User: The target is a DUF1934 domain-containing protein from Lachnospiraceae.

Target sequence: MSADVKIHLRSVQKAGGEMDVNQTDATGRLTVSEDKRFILRFDTADEYGTTSTTIKSNDSGRITVTRKGASQTKMEFDDKTPTPFIYHTPMGTLEFMLKTFEISTIIGDEPSLSLTLKYNIYNAGTPVSENSIEITAL

Starting antibody Fv, numbered sequentially along each chain: VH: EVQLQQSGAELVKPGASVKLSCTASGFTSTNNRLHWVKQRPEQGLEWIGRINLKNGDARYDPKFQGKATITADTSSNSAYLQVSSLTSEDTAVYYCARLAKFVSEKDYWGQGTSVTVSS VL: DIQMTQTTSSLSASLGDRVTISCRASQDIKKFLNWYQQKPDGTVKLLIYYASKLDSGVPSRFSGSGSGTDYSLTISNLEQEDVATYFCQQDFTDILTFGGGTKLEIK

Structure prediction before any mutation:
């Protein structure tokens, strides 16, 4: 079951005593399977270009967020074990570890999605940031 | 500030069940997890499990599956630990705790609840 | 489950000494290792998180180190208030486990 959806994304990042709150509105497409797995796709644009985002769930409850274009990342969220987050730059590879504390997924009938992710990021043995992402797609 | 208040000591018979409570105040919206830890006399700490007080999601150490049940009441900001089919091995102090997940948080431990299983 | 082993169950030392308590994990836990202090009255306190980070308000004479499977807690310049049992604890997975503990006494 698929639908065009309006997306509201709110992210909070705390690092080094600073707190950044970002909100993004977009339109995209939500696909929900019979076993309640989902794929959400949307584009965003700024002065640096277009970024395509794909958010999907898998059988184990793991959530994957892939960004391509002006921003390129792949993050995997698993609340049972930390996951690597590898960021490739022209200057080299940065390796991060994600420790996910909460994955909350609510799927409605039209379809709709409410997703909450809470996680910490670690780099080279150092805690970097405390993060949350809240997404609604209606 | 987080504060954890546990219910009072229990004297119970083998084969019965006991339900312990832990009431939290001052929890933040970002860390709603409450943990239960067992300590038998003269022994170490054993993690039983934890619950998210906001949504009721519970996780257990496999060796406590079927023995322990963790529940929550979001209206009173309380968690409960039920220990069933009590034996002498269940005689212990049971702690509730809010364990820090990042640098901005501190650990908070309840005072412990003593449970004695005696014929 | 990830097993945490503290091979030294008890340790005696003198005031002013430097002691090291060891902890071994059954697999690589990527520095997701905490150290706890339990006083004789039962009070439990976090000392170290993420292998080496000092919790706020903990004296700087406490330090942690290690990576992979091998971790240690060091207490410099021992004081009488350091009489306690020390536990390592992993939070690499969502199933947390404690080491068996190391009881520290002052002779």
């Amino acid at each position: 079951m698929s639908a065009d959806v309006k997306i509201h994304l709110r992210s909070v990042q705390k690092a080094g005593g600073e707190m950044d709150v970002n909100q993004t509105d977009a339109t995209g497409r939500l696909t929900v399977s019979e076993d309640k797995r989902f794929i959400l796709r949307f584009d965003t644009a700024d002065e640096y270009g277009t970024t395509s985002t794909t958010i999907k769930s898998n059988d184990s409850g793991r959530i994957t967020v892939t960004r391509k274009g002006a921003s390129q990342t792949k993050m995997e969220f698993d609340d049972k074990t930390p996951t690597p987050f590898i960021y490739h730059t022209p200057m080299g590879t940065l390796e991060f570890m994600l420790k996910t504390f909460e994955i909350s997924t609510i799927i409605g009938d039209e379809p709709s999605l409410s997703l909450t992710l809470k996680y910490n990021i670690y780099n080279a043995g150092t805690p970097v940031s405390e993060n949350s992402i809240e997404i609604t797609a209606l | 500030e987080v504060q954890l208040q546990q219910s009072g000591a229990e004297l119970v018979k083998p084969g019965a069940s006991v339900k312990l409570s832990c009431t939290a105040s001052g929890f933040t919206s970002t860390n709603n997890r409450l943990h239960w830890v067992k300590q038998r006399p003269e022994q170490g700490l054993e993690w039983i499990g934890r619950i998210n007080l906001k949504n009721g999601d519970a996780r257990y150490d496999p060796k406590f599956q079927g023995k322990a049940t963790i529940t929550a009441d979001t209206s009173s900001n309380s968690a409960y630990l039920q220990v069933s089919s009590l034996t002498s091995e269940d005689t212990a102090v049971y702690y509730c705790a809010r364990l820090a997940k990042f640098v901005s948080e501190k650990d908070y431990w309840g005072q412990g609840t003593s449970v004695t299983v005696s014929s | 489950d990830i097993q945490m082993t503290q091979t030294t169950s008890s340790l005696s030392a003198s005031l002013g000494d430097r002691v090291t308590i060891s902890c071994r994990a059954s697999q690589d836990i990527k520095k997701f290792l905490n150290w706890y202090q339990q006083k004789p009255d039962g009070t439990v306190k976090l000392l170290i998180y993420y292998a080496s980070k000092l919790d706020s308000g903990v004296p700087s004479r406490f330090s942690g180190s290690g990576s992979g499977t091998d971790y240690s807690l060091t207490i410099s310049n021992l004081e009488q208030e350091d009489v306690a049992t020390y536990f390592c604890q992993q939070d690499f997975t969502d199933i947390l486990t404690f080491g068996g503990g190391t009881k520290l006494e002052i002779k």

All structures and outcomes here are computed predictions, and no binder was made or measured.

What does light phenylalanine 92 to valine do?

Reply: It is far inferior to the starting design by the score. Both side chains rest on target Pro82, but valine may cover the proline ring less well. Heavy Ser29 also loses its backbone hydrogen bond to target Lys118.

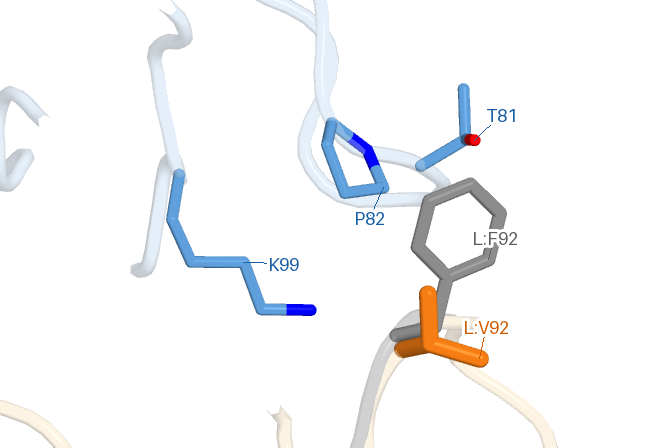
Light phenylalanine 92 to valine near target Thr81, Pro82 and Lys99, with the old side chain gray, the new orange and the target blue. The close-ups each come from a single predicted structure, whose polar contacts are dashed; the text goes by what most predictions agree on, which may be fewer bonds.

User: And heavy arginine 33 to leucine?

Reply: This substitution is superior by the score, and the design becomes the reference. Arginine lay against target Phe101, which leucine only grazes. Three hydrogen bonds disappear elsewhere, but heavy Asn32 now bonds to target Glu102 and heavy Arg50 forms a salt bridge with target Asp79. Removing the long, charged side chain may let nearby loops settle better.

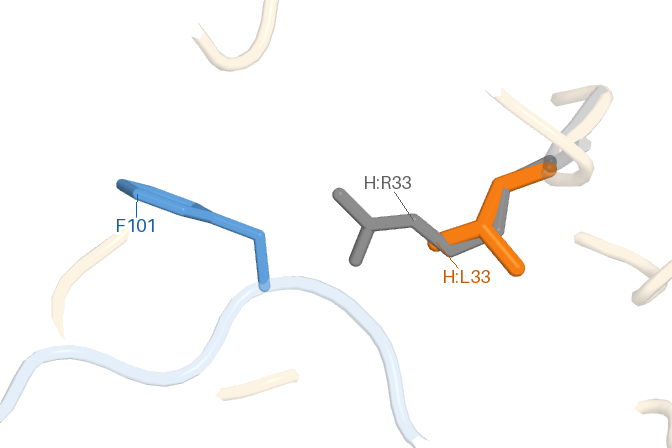
Heavy arginine 33 to leucine beside target Phe101, with the old binder overlaid on the new pose.

User: What about heavy asparagine 32 to leucine, heavy lysine 101 to glycine and light phenylalanine 92 to isoleucine?

Reply: The trio is far inferior by the score, and the antibody sits differently. Heavy Leu32 loses the bonds to target Glu102, light Ile92 leaves target Pro82 and Lys99, and heavy Gly101 trades target Phe101 for glancing contacts elsewhere. No single substitution can be blamed.

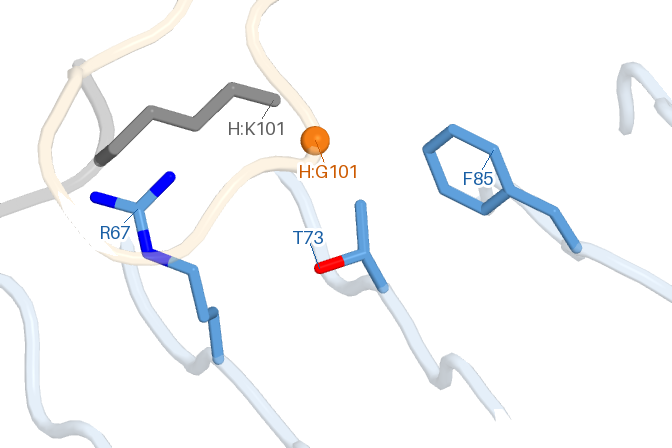
Heavy lysine 101 to glycine near target Arg67, Thr73 and Phe85, with the old binder overlaid on the new pose.

User: The next step is light lysine 53 to tyrosine.

Reply: It is about level by the score, so the reference stays. The ring lies on target Pro127, as lysine did, suggesting that the charge is dispensable. Heavy Phe102 gains packing, perhaps offsetting lost polar contacts with target Asp79, Glu102 and Ser104.

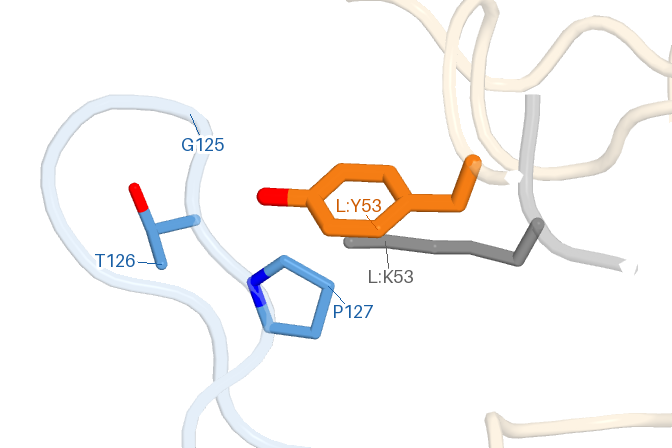
Light lysine 53 to tyrosine beside target Gly125, Thr126 and Pro127.

User: How does heavy lysine 101 to asparagine fare?

Reply: By the score, it is inferior. Lysine packed against target Phe101, whereas asparagine, in a different pose, only brushes target Ser11, Gln13 and Asn131. In this background, the shorter side chain may hold the pose less well.

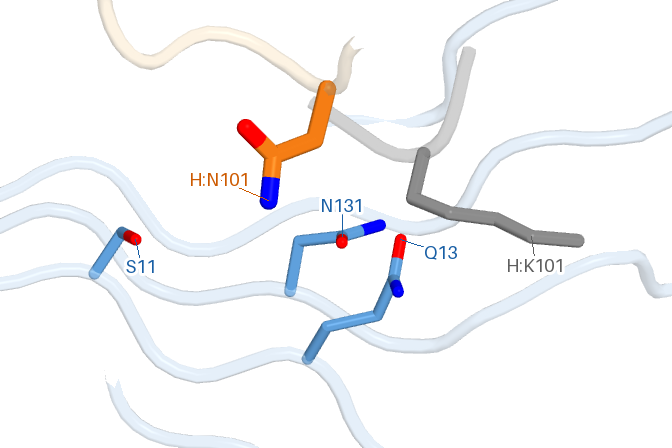
Heavy lysine 101 to asparagine near target Ser11, Gln13 and Asn131, with the old binder overlaid on the new pose.

User: And heavy threonine 30 to aspartate, heavy asparagine 52 to serine and light tyrosine 50 to phenylalanine?

Reply: This step is inferior by the score. Heavy Asp30 gains a backbone hydrogen bond to target Lys118, but heavy Ser52 loses the bond to target Ser104. Light Phe50 keeps its packing yet lacks the hydroxyl that could bond to target Gly125's backbone. The losses may outweigh the gains.

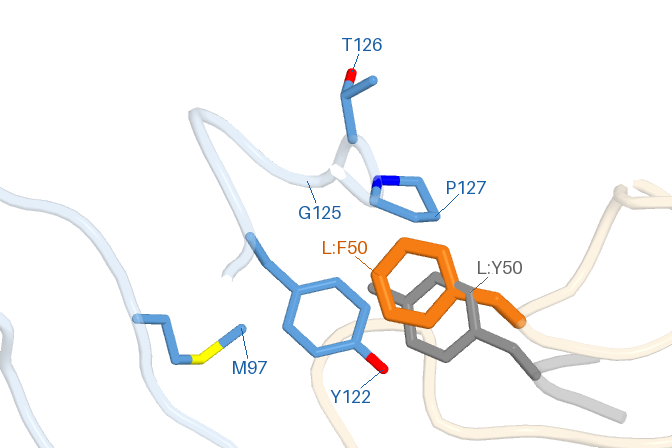
Light tyrosine 50 to phenylalanine among target Met97, Tyr122, Gly125, Thr126 and Pro127.

User: Now three heavy substitutions: asparagine 55 to serine, phenylalanine 102 to leucine and glutamate 105 to asparagine.

Reply: Together they are far inferior by the score, and the pose shifts. Heavy Ser55 loses the bond to target Thr105's backbone, and neutral heavy Asn105 loses the salt bridge with target Lys118. Heavy Leu102 only skims target Asn120 and Glu130, where the ring had packed. Any of these could contribute.

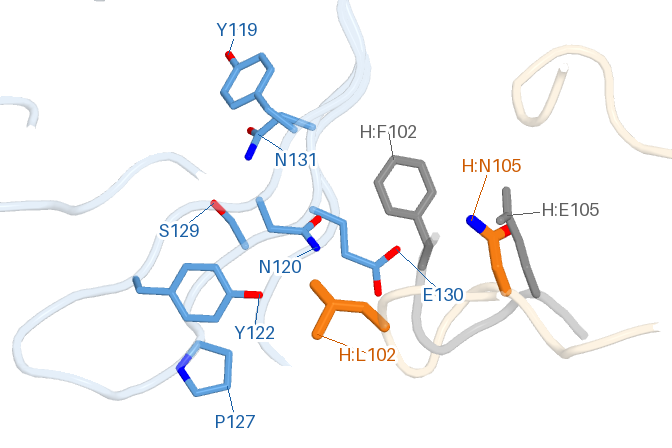
Heavy phenylalanine 102 to leucine and glutamate 105 to asparagine near target Tyr119, Asn120, Tyr122, Pro127, Ser129, Glu130 and Asn131.

User: What happens with light phenylalanine 32 to tyrosine?

Reply: The result is far inferior by the score. Phenylalanine nestled among target Pro82, Met97, Lys99 and Tyr122, while tyrosine has no lasting contact and the pose shifts. This largely nonpolar patch may not accommodate a hydroxyl.

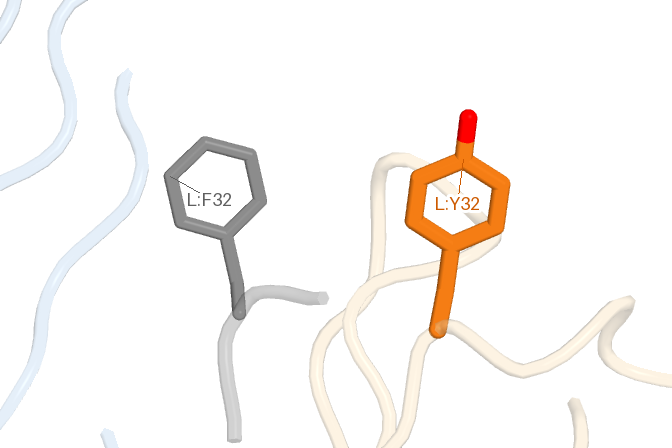
Light phenylalanine 32 to tyrosine, with the old binder overlaid on the new pose and no target residue close enough to draw.

User: And light lysine 53 to serine?

Reply: Serine is inferior by the score. It hardly reaches target Pro127, and heavy-chain contacts with target Thr105 and Lys118 disappear. Since lysine and tyrosine perform alike, reach probably matters more than charge here.

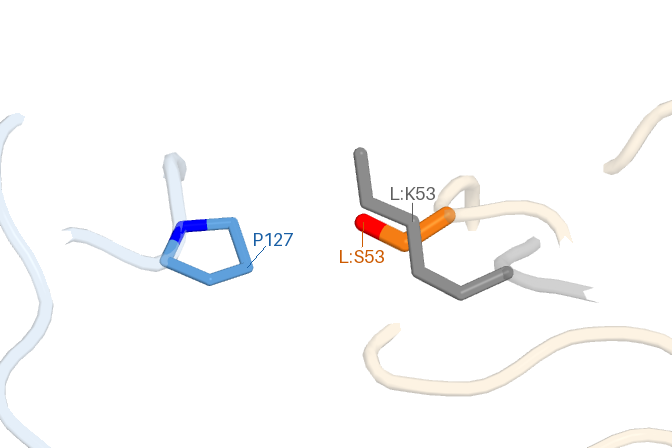
Light lysine 53 to serine beside target Pro127.

User: What of heavy asparagine 31 to arginine?

Reply: The score is essentially unchanged, and the reference stays. Asparagine grazed target Glu102 and Lys118, and arginine grazes only the lysine, so the position seems peripheral.

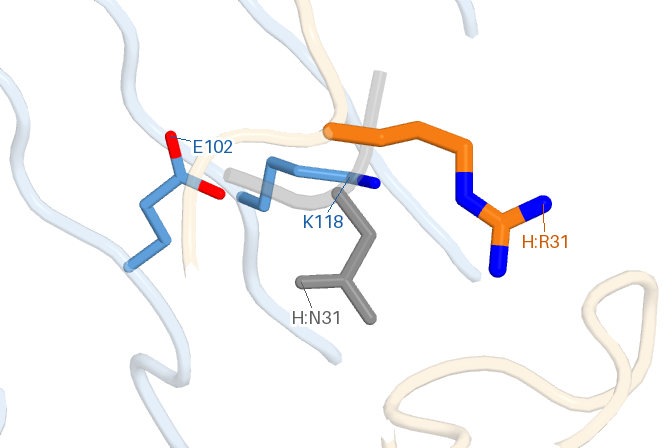
Heavy asparagine 31 to arginine near target Glu102 and Lys118.

User: Next come heavy asparagine 31 to glycine, heavy asparagine 52 to arginine and light phenylalanine 32 to isoleucine.

Reply: By the score, this combination is far inferior. Heavy Arg52 trades the bond to target Ser104 for a salt bridge with target Glu102, from which heavy Asn32 withdraws. Heavy Gly31 makes no stable contact. Light Ile32 keeps only target Met97 of the ring's partners, a plausible but unisolated cause.

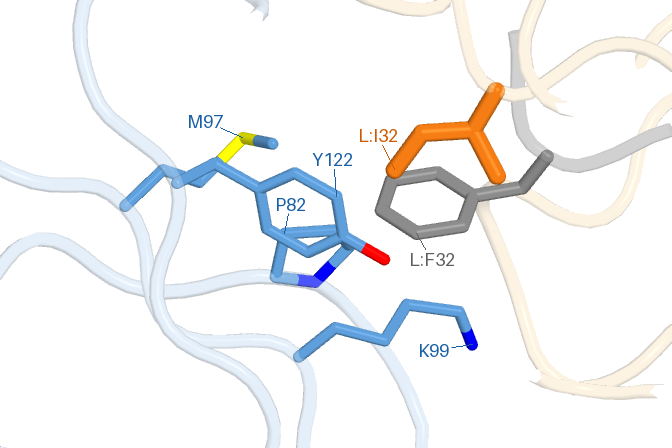
Light phenylalanine 32 to isoleucine with target Pro82, Met97, Lys99 and Tyr122.

User: And light aspartate 94 to asparagine?

Reply: It proves inferior by the score. Asparagine removes a like-charge pairing with target Asp79 and adds a backbone hydrogen bond with target Lys80, so local contacts do not explain the result. The cost may lie in heavy Arg50 losing target Asp79 and heavy Asn32 losing target Glu102.

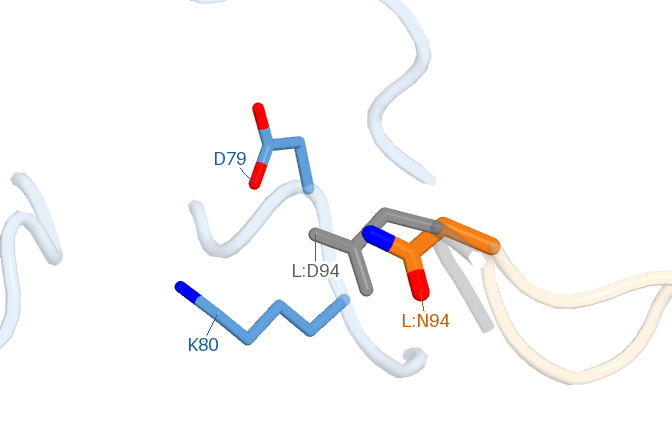
Light aspartate 94 to asparagine beside target Asp79 and Lys80.

User: What about heavy asparagine 32 to aspartate, asparagine 52 to isoleucine and asparagine 55 to tyrosine?

Reply: These are jointly inferior by the score. Heavy Asp32 leaves target Glu102, possibly through repulsion. Heavy Ile52 packs against that glutamate and heavy Tyr55 against target Ser104 and Ile106, but the bonds to target Ser104 and Thr105 are gone. Packing seems a poor replacement for hydrogen bonds along this strand.

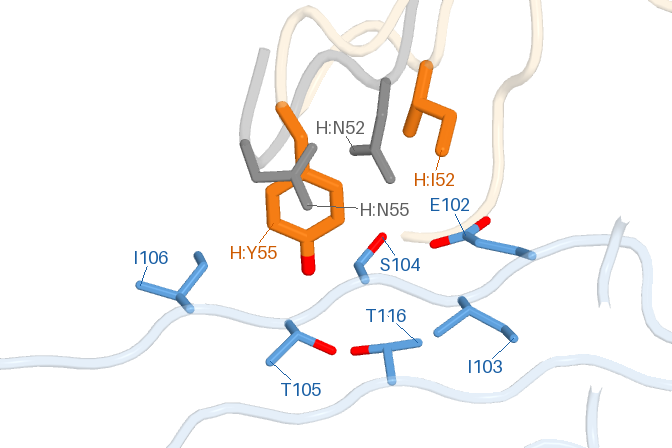
Heavy asparagine 55 to tyrosine and asparagine 52 to isoleucine near target Glu102, Ile103, Ser104, Thr105, Ile106 and Thr116.

User: How about light phenylalanine 32 to histidine?

Reply: Histidine is inferior by the score. The pose changes, and the packing on target Pro82, Met97, Lys99 and Tyr122 vanishes. As with tyrosine, a more polar ring appears ill suited here.

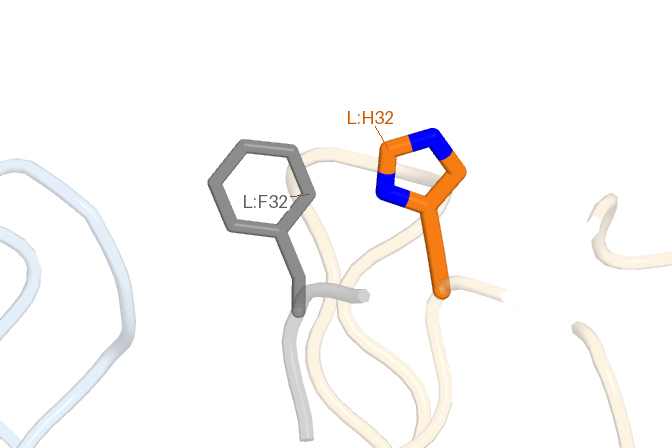
Light phenylalanine 32 to histidine, with the old binder overlaid on the new pose and no target residue close enough to draw.

User: And heavy lysine 101 to asparagine, light lysine 53 to tyrosine and light aspartate 55 to glutamine?

Reply: This set is superior by the score and becomes the reference. Heavy Asn101 keeps the packing on target Phe101, joined by heavy Phe102, and adds a backbone hydrogen bond to target Asn120. Light Tyr53 still covers target Pro127, while light position 55 makes no lasting contact before or after. Some contacts with target Lys118 and Gly125 are lost. Alone, heavy Asn101 was inferior and light Tyr53 level, and light Gln55 is never isolated, so the gain cannot be assigned to one.

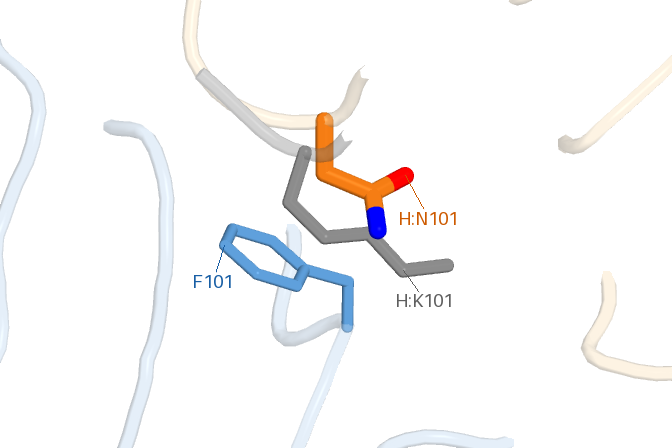
Heavy lysine 101 to asparagine beside target Phe101.

User: Which design is best overall?

Reply: That last one, which carries heavy Leu33 and Asn101 with light Tyr53 and Gln55. It is far superior to the start by the score, and its interface is confidently predicted.

Final sequence: VH: EVQLQQSGAELVKPGASVKLSCTASGFTSTNNLLHWVKQRPEQGLEWIGRINLKNGDARYDPKFQGKATITADTSSNSAYLQVSSLTSEDTAVYYCARLANFVSEKDYWGQGTSVTVSS VL: DIQMTQTTSSLSASLGDRVTISCRASQDIKKFLNWYQQKPDGTVKLLIYYASYLQSGVPSRFSGSGSGTDYSLTISNLEQEDVATYFCQQDFTDILTFGGGTKLEIK

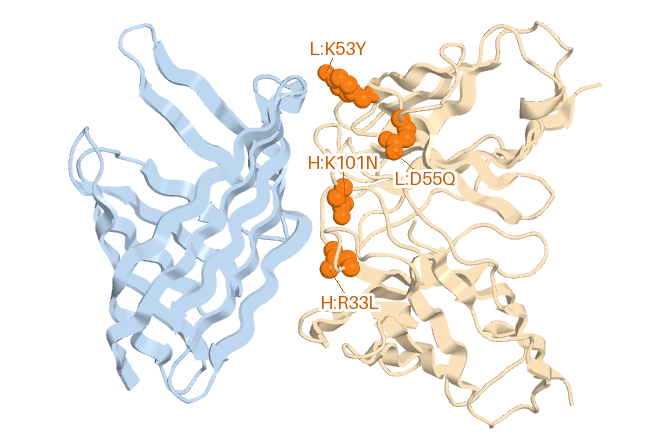
The final complex, with the target pale blue, the binder pale orange and side chains differing from the start as orange spheres.

User: What does this target want from a binder?

Reply: The predictions favor phenylalanine at light 32, against target Pro82, Met97, Lys99 and Tyr122, and at light 92, on target Pro82. Light 53 needs enough length to reach target Pro127, beside light Tyr50. On the heavy chain, they favor leucine over arginine at 33, with Arg50 and Arg59 pairing with target Asp79. Heavy Asn101 suits target Phe101, but only in combination.

With less certainty, since they changed only in groups, the predictions favor keeping heavy Phe102 and heavy asparagines 32, 52 and 55, which bond to target Glu102, Ser104 and Thr105. They disfavor polar rings at light 32, small side chains at light 53 and 92, and asparagine in place of light Asp94.